The target is DUF3850 domain-containing protein.

Target sequence: MNHELKTWPFYFDEVLLGLKPFEYRENDRGFQPGHTLRLREWNPDRKEYTGRNIHLLITKFWNSIPGLPENYCIMAIRFLRFWEDT

Starting binder sequence: MSQEELDDLEEFLREVFEYFVRVDASDEEVDELELVLKALAKVFPQFSSLLSKVEEYKRRRKARQ

Structures and binding outcomes alike are computed here, not measured, so every effect described is a prediction.

Scored first: isoleucine in place of Leu40 and alanine in place of Val43, both on the binder's second helix. Verdict: neutral, as predicted, so the template stays as it is. Leu40 only grazes the target's Ile65 and Leu68, while Ile40 settles against both. Val43 rests on the target's Pro66, and the smaller Ala43 still does. All four side chains are nonpolar, which probably explains why this greasy patch accepts the exchange.

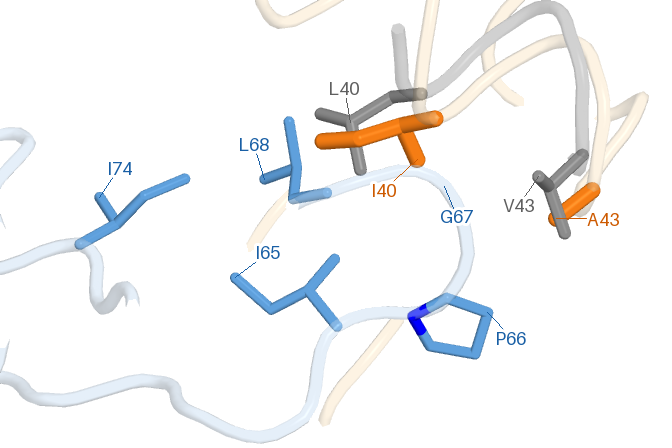
Isoleucine in place of Leu40 and alanine in place of Val43, near the target's Ile65, Pro66 and Leu68, with old side chains gray, new ones orange and target residues blue. Here and below, any dashes link polar atoms that lie close in one sampled model; a bond that most other predictions lack is treated as absent in the text.

The next step, isoleucine in place of Leu9 on the first helix, is predicted to spare affinity for the target, and the template is unchanged. Leu9 packs against the target's Trp62 and Ile74; Ile9 keeps Trp62 but loses Ile74. Nearby, Met1 lets go of Trp62, and so does the backbone hydrogen bond from Glu5. These losses would suggest a weaker binder, so the contacts don't account for the level result.

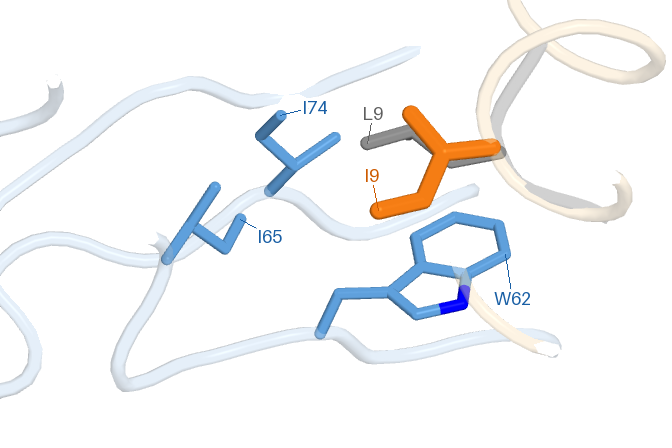
Isoleucine in place of Leu9, beside the target's Trp62, Ile65 and Ile74.

Under glutamate in place of Ser26, in the loop joining the two helices, predicted affinity for the target holds steady. The template remains. Ser26 makes only slight contact with the target's Glu14, and Glu26 has no lasting contact at all. An acidic side chain has little reason to approach another acid, and with so little contact to begin with, there is probably not much to lose.

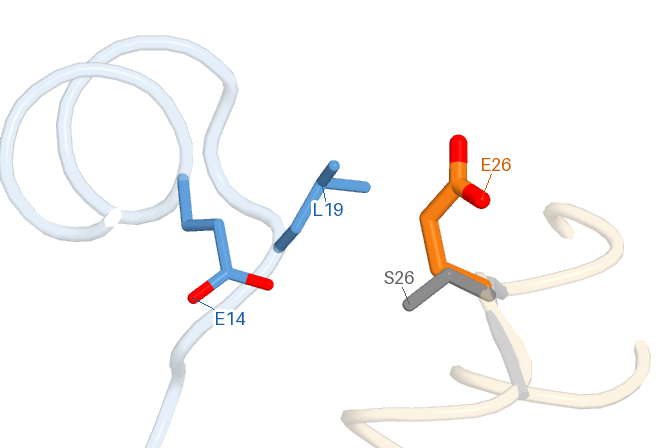
Glutamate in place of Ser26, with the target's Glu14 and Leu19.

Histidine in place of Tyr19, on the first helix, probably leaves the binder holding the target more tightly, and it enters the template. Tyr19 hydrogen-bonds through its side chain to the backbone of the target's Gly18 and packs on that same residue. His19 keeps the hydrogen bond but packs on the target's Pro21 instead. Elsewhere, Glu32 gains contact with the target's Tyr24, while Met1 loses Trp62. One plausible reading is that a smaller ring, still able to hydrogen-bond, suits this spot better than the bulkier tyrosine.

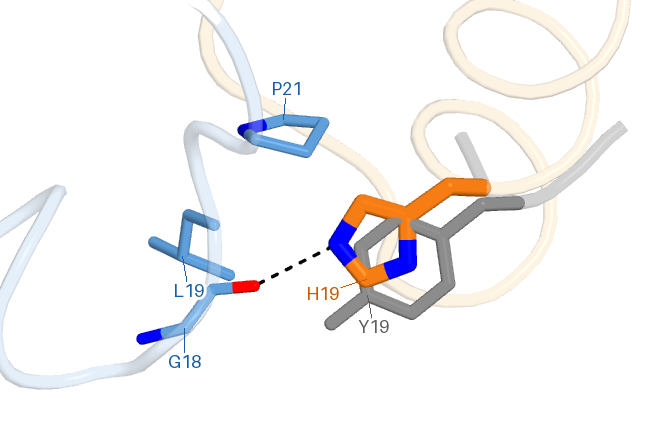
Histidine in place of Tyr19, near the target's Gly18, Leu19 and Pro21.

Isoleucine in place of Val36 and arginine in place of Ala39, applied together on the second helix, are predicted to yield a tighter binder of the target. Both are carried forward. Val36 touches the target's Tyr24, and the larger Ile36 reaches Phe22 as well. Ala39 sits on the target's Leu68, and Arg39 adds Pro69. Leu40 also picks up Leu68, though Phe20 loses Pro21. Longer side chains covering more of the target may be what helps, but the pair is tested as a unit and neither substitution can claim the gain.

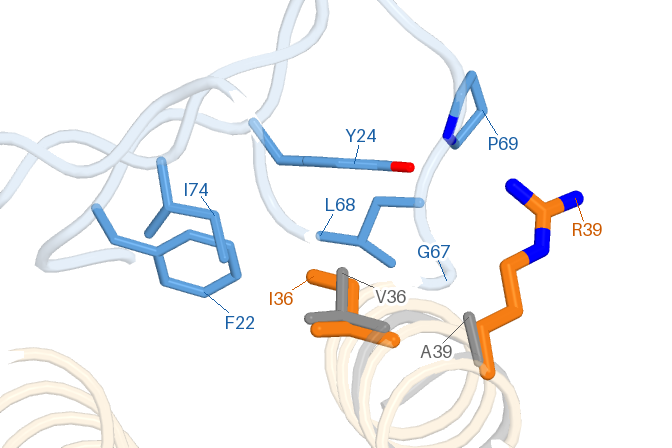
Isoleucine in place of Val36 and arginine in place of Ala39, around the target's Phe22, Tyr24, Leu68 and Pro69.

Scored next: histidine in place of Phe20 on the first helix, with tyrosine in place of Ile36 on the second. Verdict: a large predicted loss, and both are dropped. In the template, Phe20 packs on the target's Phe22, and Ile36 covers Phe22 and Tyr24. Neither new side chain can be placed reliably, so there are no new contacts to interpret. Both substitutions bring polar groups to a largely nonpolar area, which may contribute, but their separate costs are unknown.

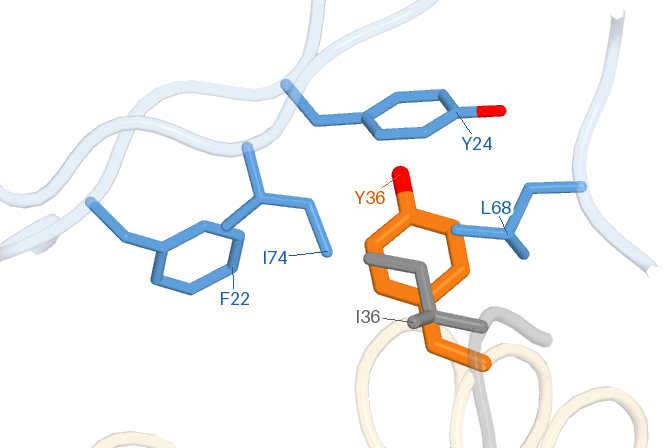
Tyrosine in place of Ile36, near the target's Phe22, Tyr24, Leu68 and Ile74.

Pairing leucine in place of Phe20 with phenylalanine in place of Leu40 is predicted to compromise affinity for the target severely, so the template stands. Leu20 gives up Phe22 and only skims the target's Leu19 and Pro21. Phe40, by contrast, touches more than Leu40 did: Ile65 and Ile74 along with Leu68. Met1 loses Pro66. More contact at position 40 plainly doesn't rescue the design; the bulkier ring may disturb its surroundings, but this pair can't separate that from the change at position 20.

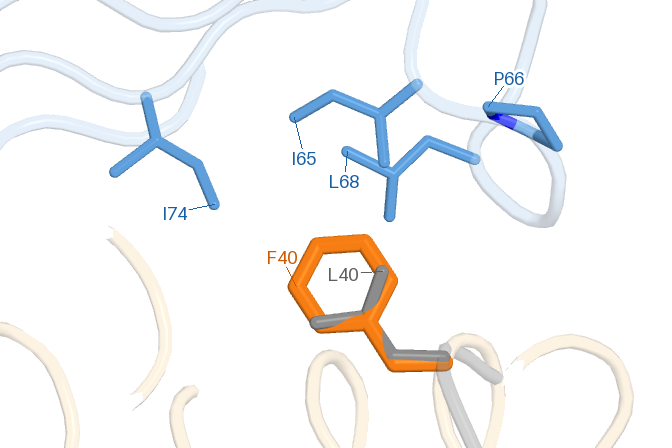
Phenylalanine in place of Leu40, close to the target's Ile65, Pro66, Leu68 and Ile74.

Under tryptophan in place of Phe12, near the middle of the first helix, predicted affinity for the target goes down sharply. The template keeps its phenylalanine. Phe12 packs against three target residues, Phe22, Trp62 and Ala76. Trp12 holds on to Trp62 and Ala76 and adds Pro21 and Lys60, but loses Phe22. This substitution is tested alone, so the loss belongs to it. The likely reason is size: the larger ring system seems not to fit where phenylalanine does, even though it touches more residues.

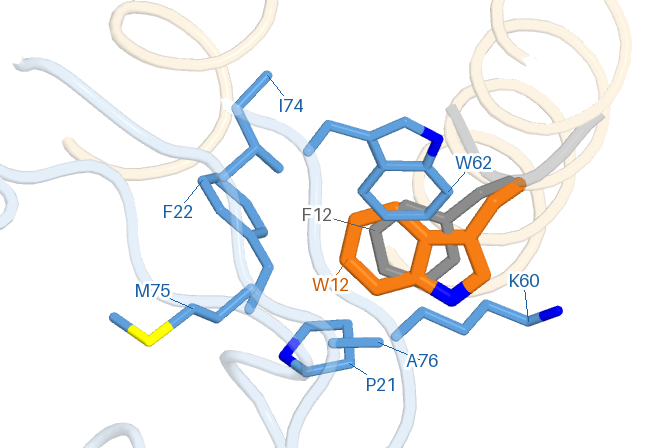
Tryptophan in place of Phe12, among the target's Pro21, Phe22, Lys60, Trp62 and Ala76.

Valine in place of Leu40, on the second helix, probably leaves the binder holding the target just as tightly, and the template is kept. Val40 still packs on the target's Leu68, as Leu40 does, and the neighboring Ile36 now touches Leu68 too. A slightly smaller nonpolar side chain appears to be enough here, in keeping with the level result when isoleucine took this position alongside Ala43.

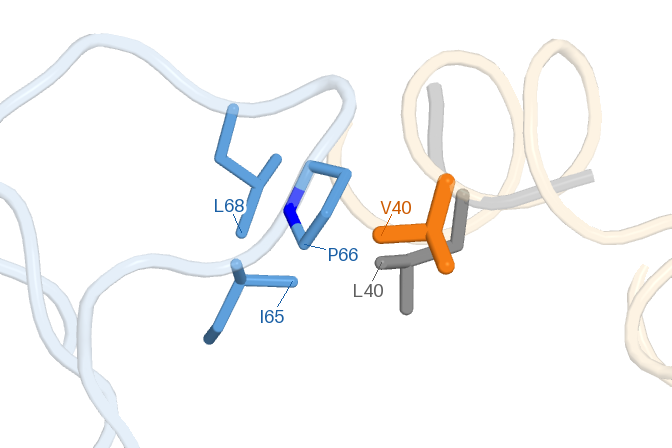
Valine in place of Leu40, by the target's Ile65, Pro66 and Leu68.

Tyrosine in place of Arg39 together with alanine in place of Val43, applied to this binder, is predicted to yield a looser binder of the target. The template is retained. Tyr39 keeps the target's Leu68 and Pro69 and adds Gly67, while Ala43 stays on Pro66, so the contacts don't explain the drop. Ala43 came through an earlier step without a penalty, in a different pairing and an earlier template. That directs suspicion toward Tyr39 without proving it.

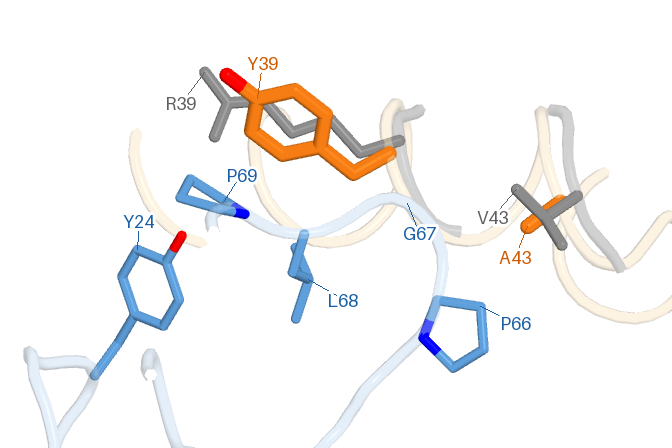
Tyrosine in place of Arg39 and alanine in place of Val43, near the target's Pro66, Gly67, Leu68 and Pro69.

Scored now: tryptophan in place of Glu5, early in the first helix, and glutamine in place of Val43, late in the second. Verdict: a predicted loss, with the template unchanged. Glu5 contributes a hydrogen bond from its backbone to the target's Trp62. With Trp5 that bond is gone, replaced by packing on Trp62 and Ile65. Gln43 keeps Pro66 and adds Gly67. Around them, Met1 loses Ile65, Asp8 loses its salt bridge with Lys60, and Leu9 loses Ile74. The large new ring may be crowding its neighbors, though the polar glutamine could also carry part of the cost.

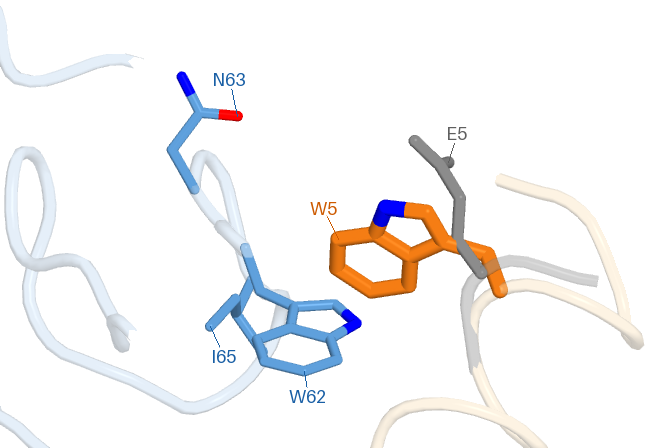
Tryptophan in place of Glu5, against the target's Trp62, Asn63 and Ile65.

Serine in place of His19, combined with tyrosine in place of Phe44 in the loop after the second helix, is predicted to compromise affinity for the target. Neither is adopted. His19's side chain hydrogen-bonds to the backbone of Gly18 and packs on Pro21, whereas Ser19 has no lasting contact with the target. Tyr44 stays on Pro66, just as Phe44 does. The visible change is therefore at position 19, where serine is probably too small to replace histidine, though Tyr44 isn't cleared by this test.

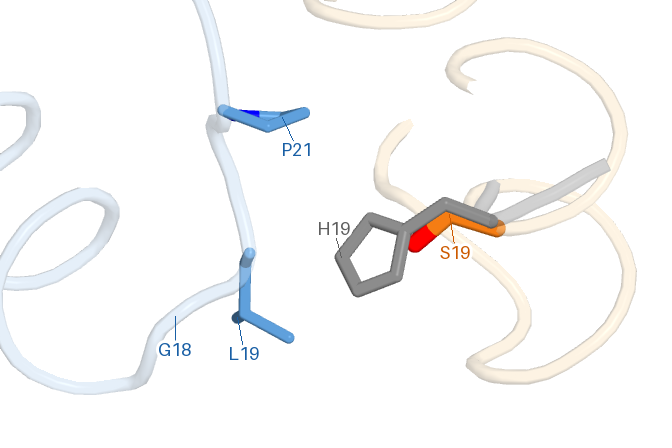
Serine in place of His19, near the target's Gly18, Leu19 and Pro21.

Under leucine in place of Phe20 and threonine in place of Glu28, the latter at the start of the second helix, predicted affinity for the target holds steady. The template doesn't change. Leu20 again gives up Phe22 for a light touch on Leu19 and Pro21, while Thr28 remains on the target's Phe10. Phe12 gains Ile74, and Glu29 gains a salt bridge with Lys20, a pairing of opposite charges that may offset what is lost. Since Leu20 is tolerated here, it is less likely to account alone for the severe loss seen when it was paired with Phe40.

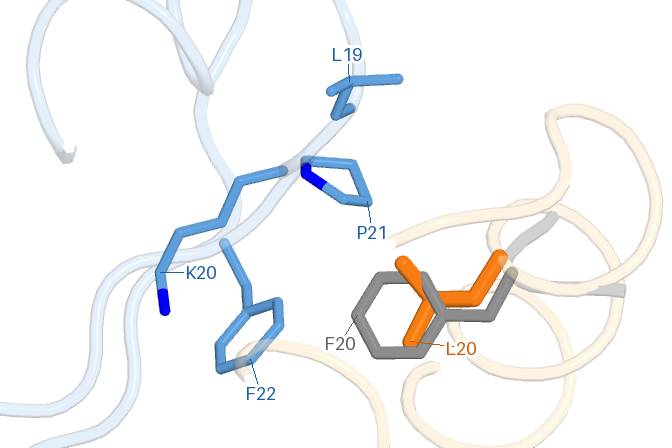
Leucine in place of Phe20, beside the target's Leu19, Lys20, Pro21 and Phe22.

Arginine in place of Leu9 and tyrosine in place of Glu28 probably leave the binder holding the target far less tightly, and the template stays put. Arg9 still packs on Trp62 but loses Ile74. Tyr28 lets go of Phe10 and merely brushes Lys20. Met1's contact with Pro66, Glu5's backbone hydrogen bond to Trp62 and Ser26's hydrogen bond to Glu14 all disappear as well. A charged side chain in a nonpolar contact is a likely cost, but the damage can't be divided between the two substitutions.

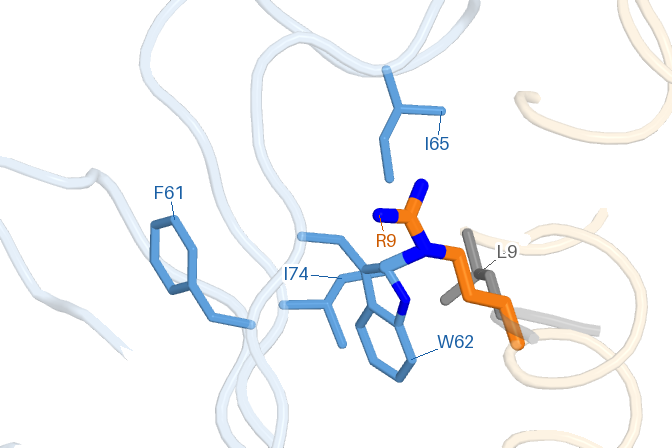
Arginine in place of Leu9, near the target's Phe61, Trp62, Ile65 and Ile74.

Isoleucine in place of Met1 and leucine in place of Phe12, applied to this binder, are predicted to yield a much looser binder of the target. Both are set aside. Ile1 keeps Met1's contacts with the target's Ile65 and Pro66. Leu12 keeps Trp62 and Ala76 but loses Phe22. The losses spread: Val16 leaves Pro21, and both Phe20 and Glu32 leave Phe22. Leucine's smaller, non-aromatic side chain may fill the space around Phe22 less well, but the partner at position 1 leaves this open.

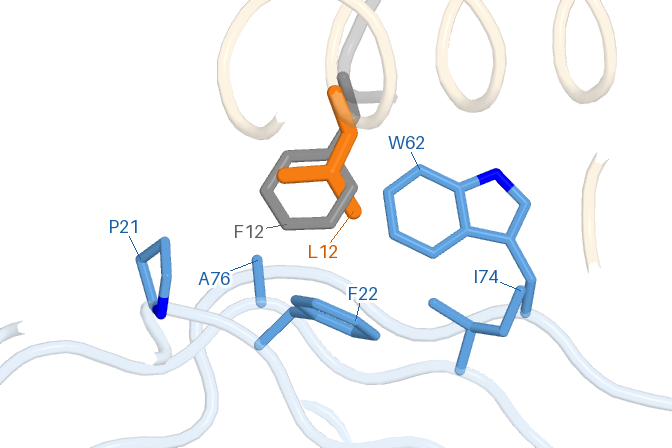
Leucine in place of Phe12, with the target's Pro21, Phe22, Trp62, Ile74 and Ala76.

Scored again with leucine in place of Phe12, this time beside aspartate in place of Glu29 on the second helix. Verdict: neutral by prediction, and the template is kept. Leu12 loses Phe22 just as before. Asp29 is still near the like-charged Glu14, but it now forms a salt bridge with Lys20, which may compensate. Phe20 gains Lys20 and Ile36 gains Leu68, while Asp8 loses its salt bridge with Lys60, Val16 loses Pro21 and Glu32 loses Phe22. Leu12 is thus not ruinous in every setting, and its effect alone remains unknown.

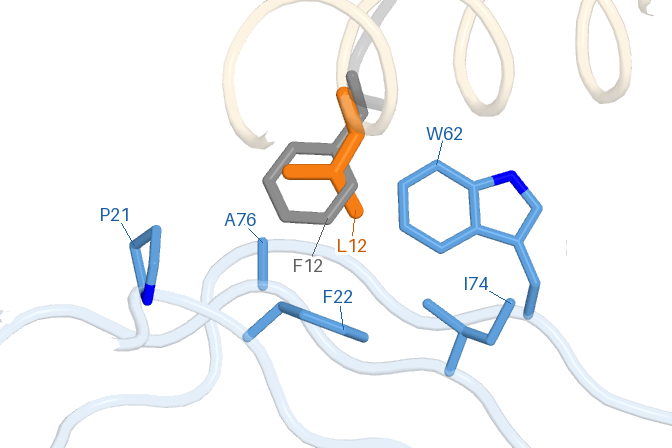
Leucine in place of Phe12, shown with the target's Pro21, Phe22, Trp62, Ile74 and Ala76.

Serine in place of Asp8 on the first helix, with leucine in place of Glu29 on the second, is predicted to boost affinity for the target, and both join the template. Asp8 has a salt bridge with Lys60 and packs on Trp62; Ser8 exchanges these for a hydrogen bond to Trp62. Glu29 lies close to the target's Glu14, acid facing acid. Leu29 removes that charge and packs on Glu14, Leu19 and Lys20. Glu28 now comes near Glu14, and Glu32 loses Tyr24. Relief of the repulsion at position 29 is a reasonable explanation, but the two substitutions are never separated.

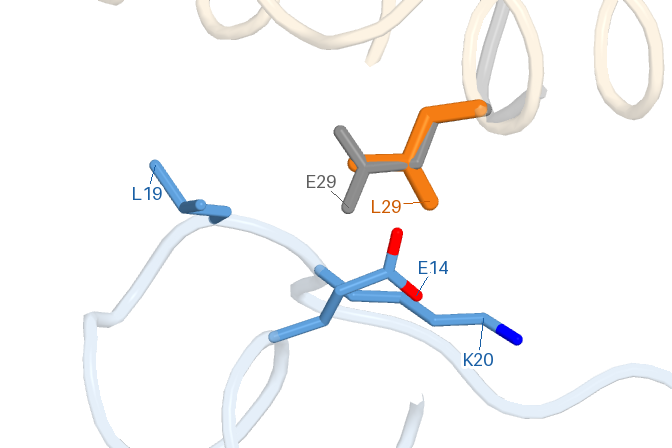
Leucine in place of Glu29, near the target's Glu14, Leu19 and Lys20.

Under alanine in place of Glu34 and glutamate in place of Phe44, predicted affinity for the target holds steady, leaving the template intact. Position 34, on the second helix, has no lasting contact before or after. Glu44 still packs on Pro66, even without the aromatic ring. Leu6 gains Pro66 and Leu40 exchanges Leu68 for Ile65, while Leu9 loses Ile65 and Arg39 loses Pro69. These small gains and losses may roughly cancel.

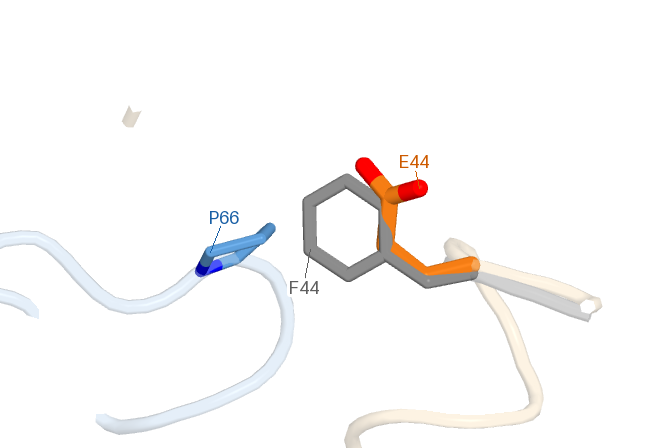
Glutamate in place of Phe44, beside the target's Pro66.

Alanine in place of Glu34 and arginine in place of Lys38, both on the second helix, probably leave the binder holding the target just as tightly. The template is kept. None of these side chains, old or new, has lasting contact with the target, and Lys38 and Arg38 carry the same charge. The only recorded change is that Leu9 loses Ile65. Positions facing away from the target would be expected to matter little to binding.

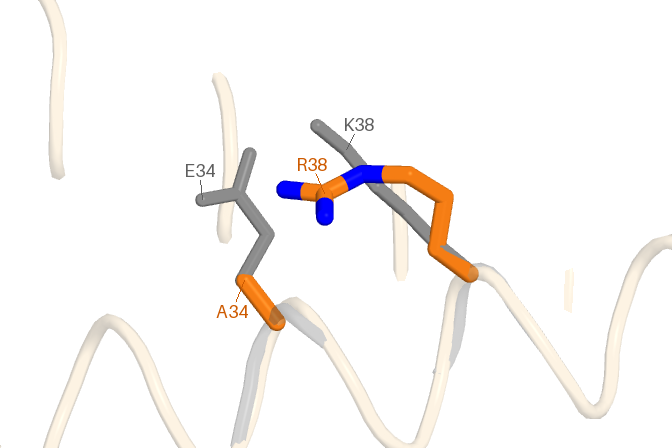
Alanine in place of Glu34 and arginine in place of Lys38, with no target residue close enough to be drawn.

The best design is therefore the template from the step that introduced Ser8 and Leu29. It also carries His19, Ile36 and Arg39, and is predicted to bind far better than the starting binder.

Final binder sequence: MSQEELDSLEEFLREVFEHFVRVDASDELVDELELILKRLAKVFPQFSSLLSKVEEYKRRRKARQ

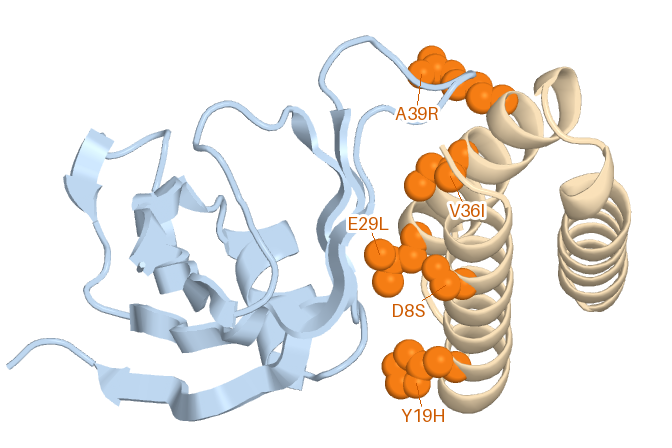
The whole final complex, with the target pale blue, the binder pale orange and the side chains that differ from the start shown as orange spheres.

What this target wants, as far as the predictions go, is a two-helix binder with a nonpolar core of contacts and a few well-placed polar ones. On the first helix, they favor phenylalanine at position 12, against Phe22, Trp62 and Ala76. Tryptophan there is the clearest thing to avoid; leucine gives mixed results in company. Position 9 accepts leucine or isoleucine, while arginine belongs to a pair that fails badly. Position 19 favors histidine, which can reach both Gly18 and Pro21, over tyrosine, and probably over serine. Position 20 suits phenylalanine, with leucine tolerated in one pairing.

On the second helix, the favored design has isoleucine at 36 and arginine at 39, though their shares of the gain are unresolved. Position 40 wants a modest aliphatic side chain; phenylalanine there is suspect. Position 43 does well with valine, and alanine is probably acceptable. Near Glu14, leucine at 29 is favored along with serine at 8, again as a pair, and adding acid beside that glutamate has little to recommend it. Glu32, never varied, offers a salt bridge to Lys20 worth keeping. Glu5 also looks worth leaving alone, since its backbone bonds to Trp62 and the one pair that replaced it does worse.

Positions 26, 34 and 38 appear free to serve other needs. The broader caution is that extra contacts don't guarantee a better prediction: several bulky aromatic substitutions touch more of the target and still come out behind.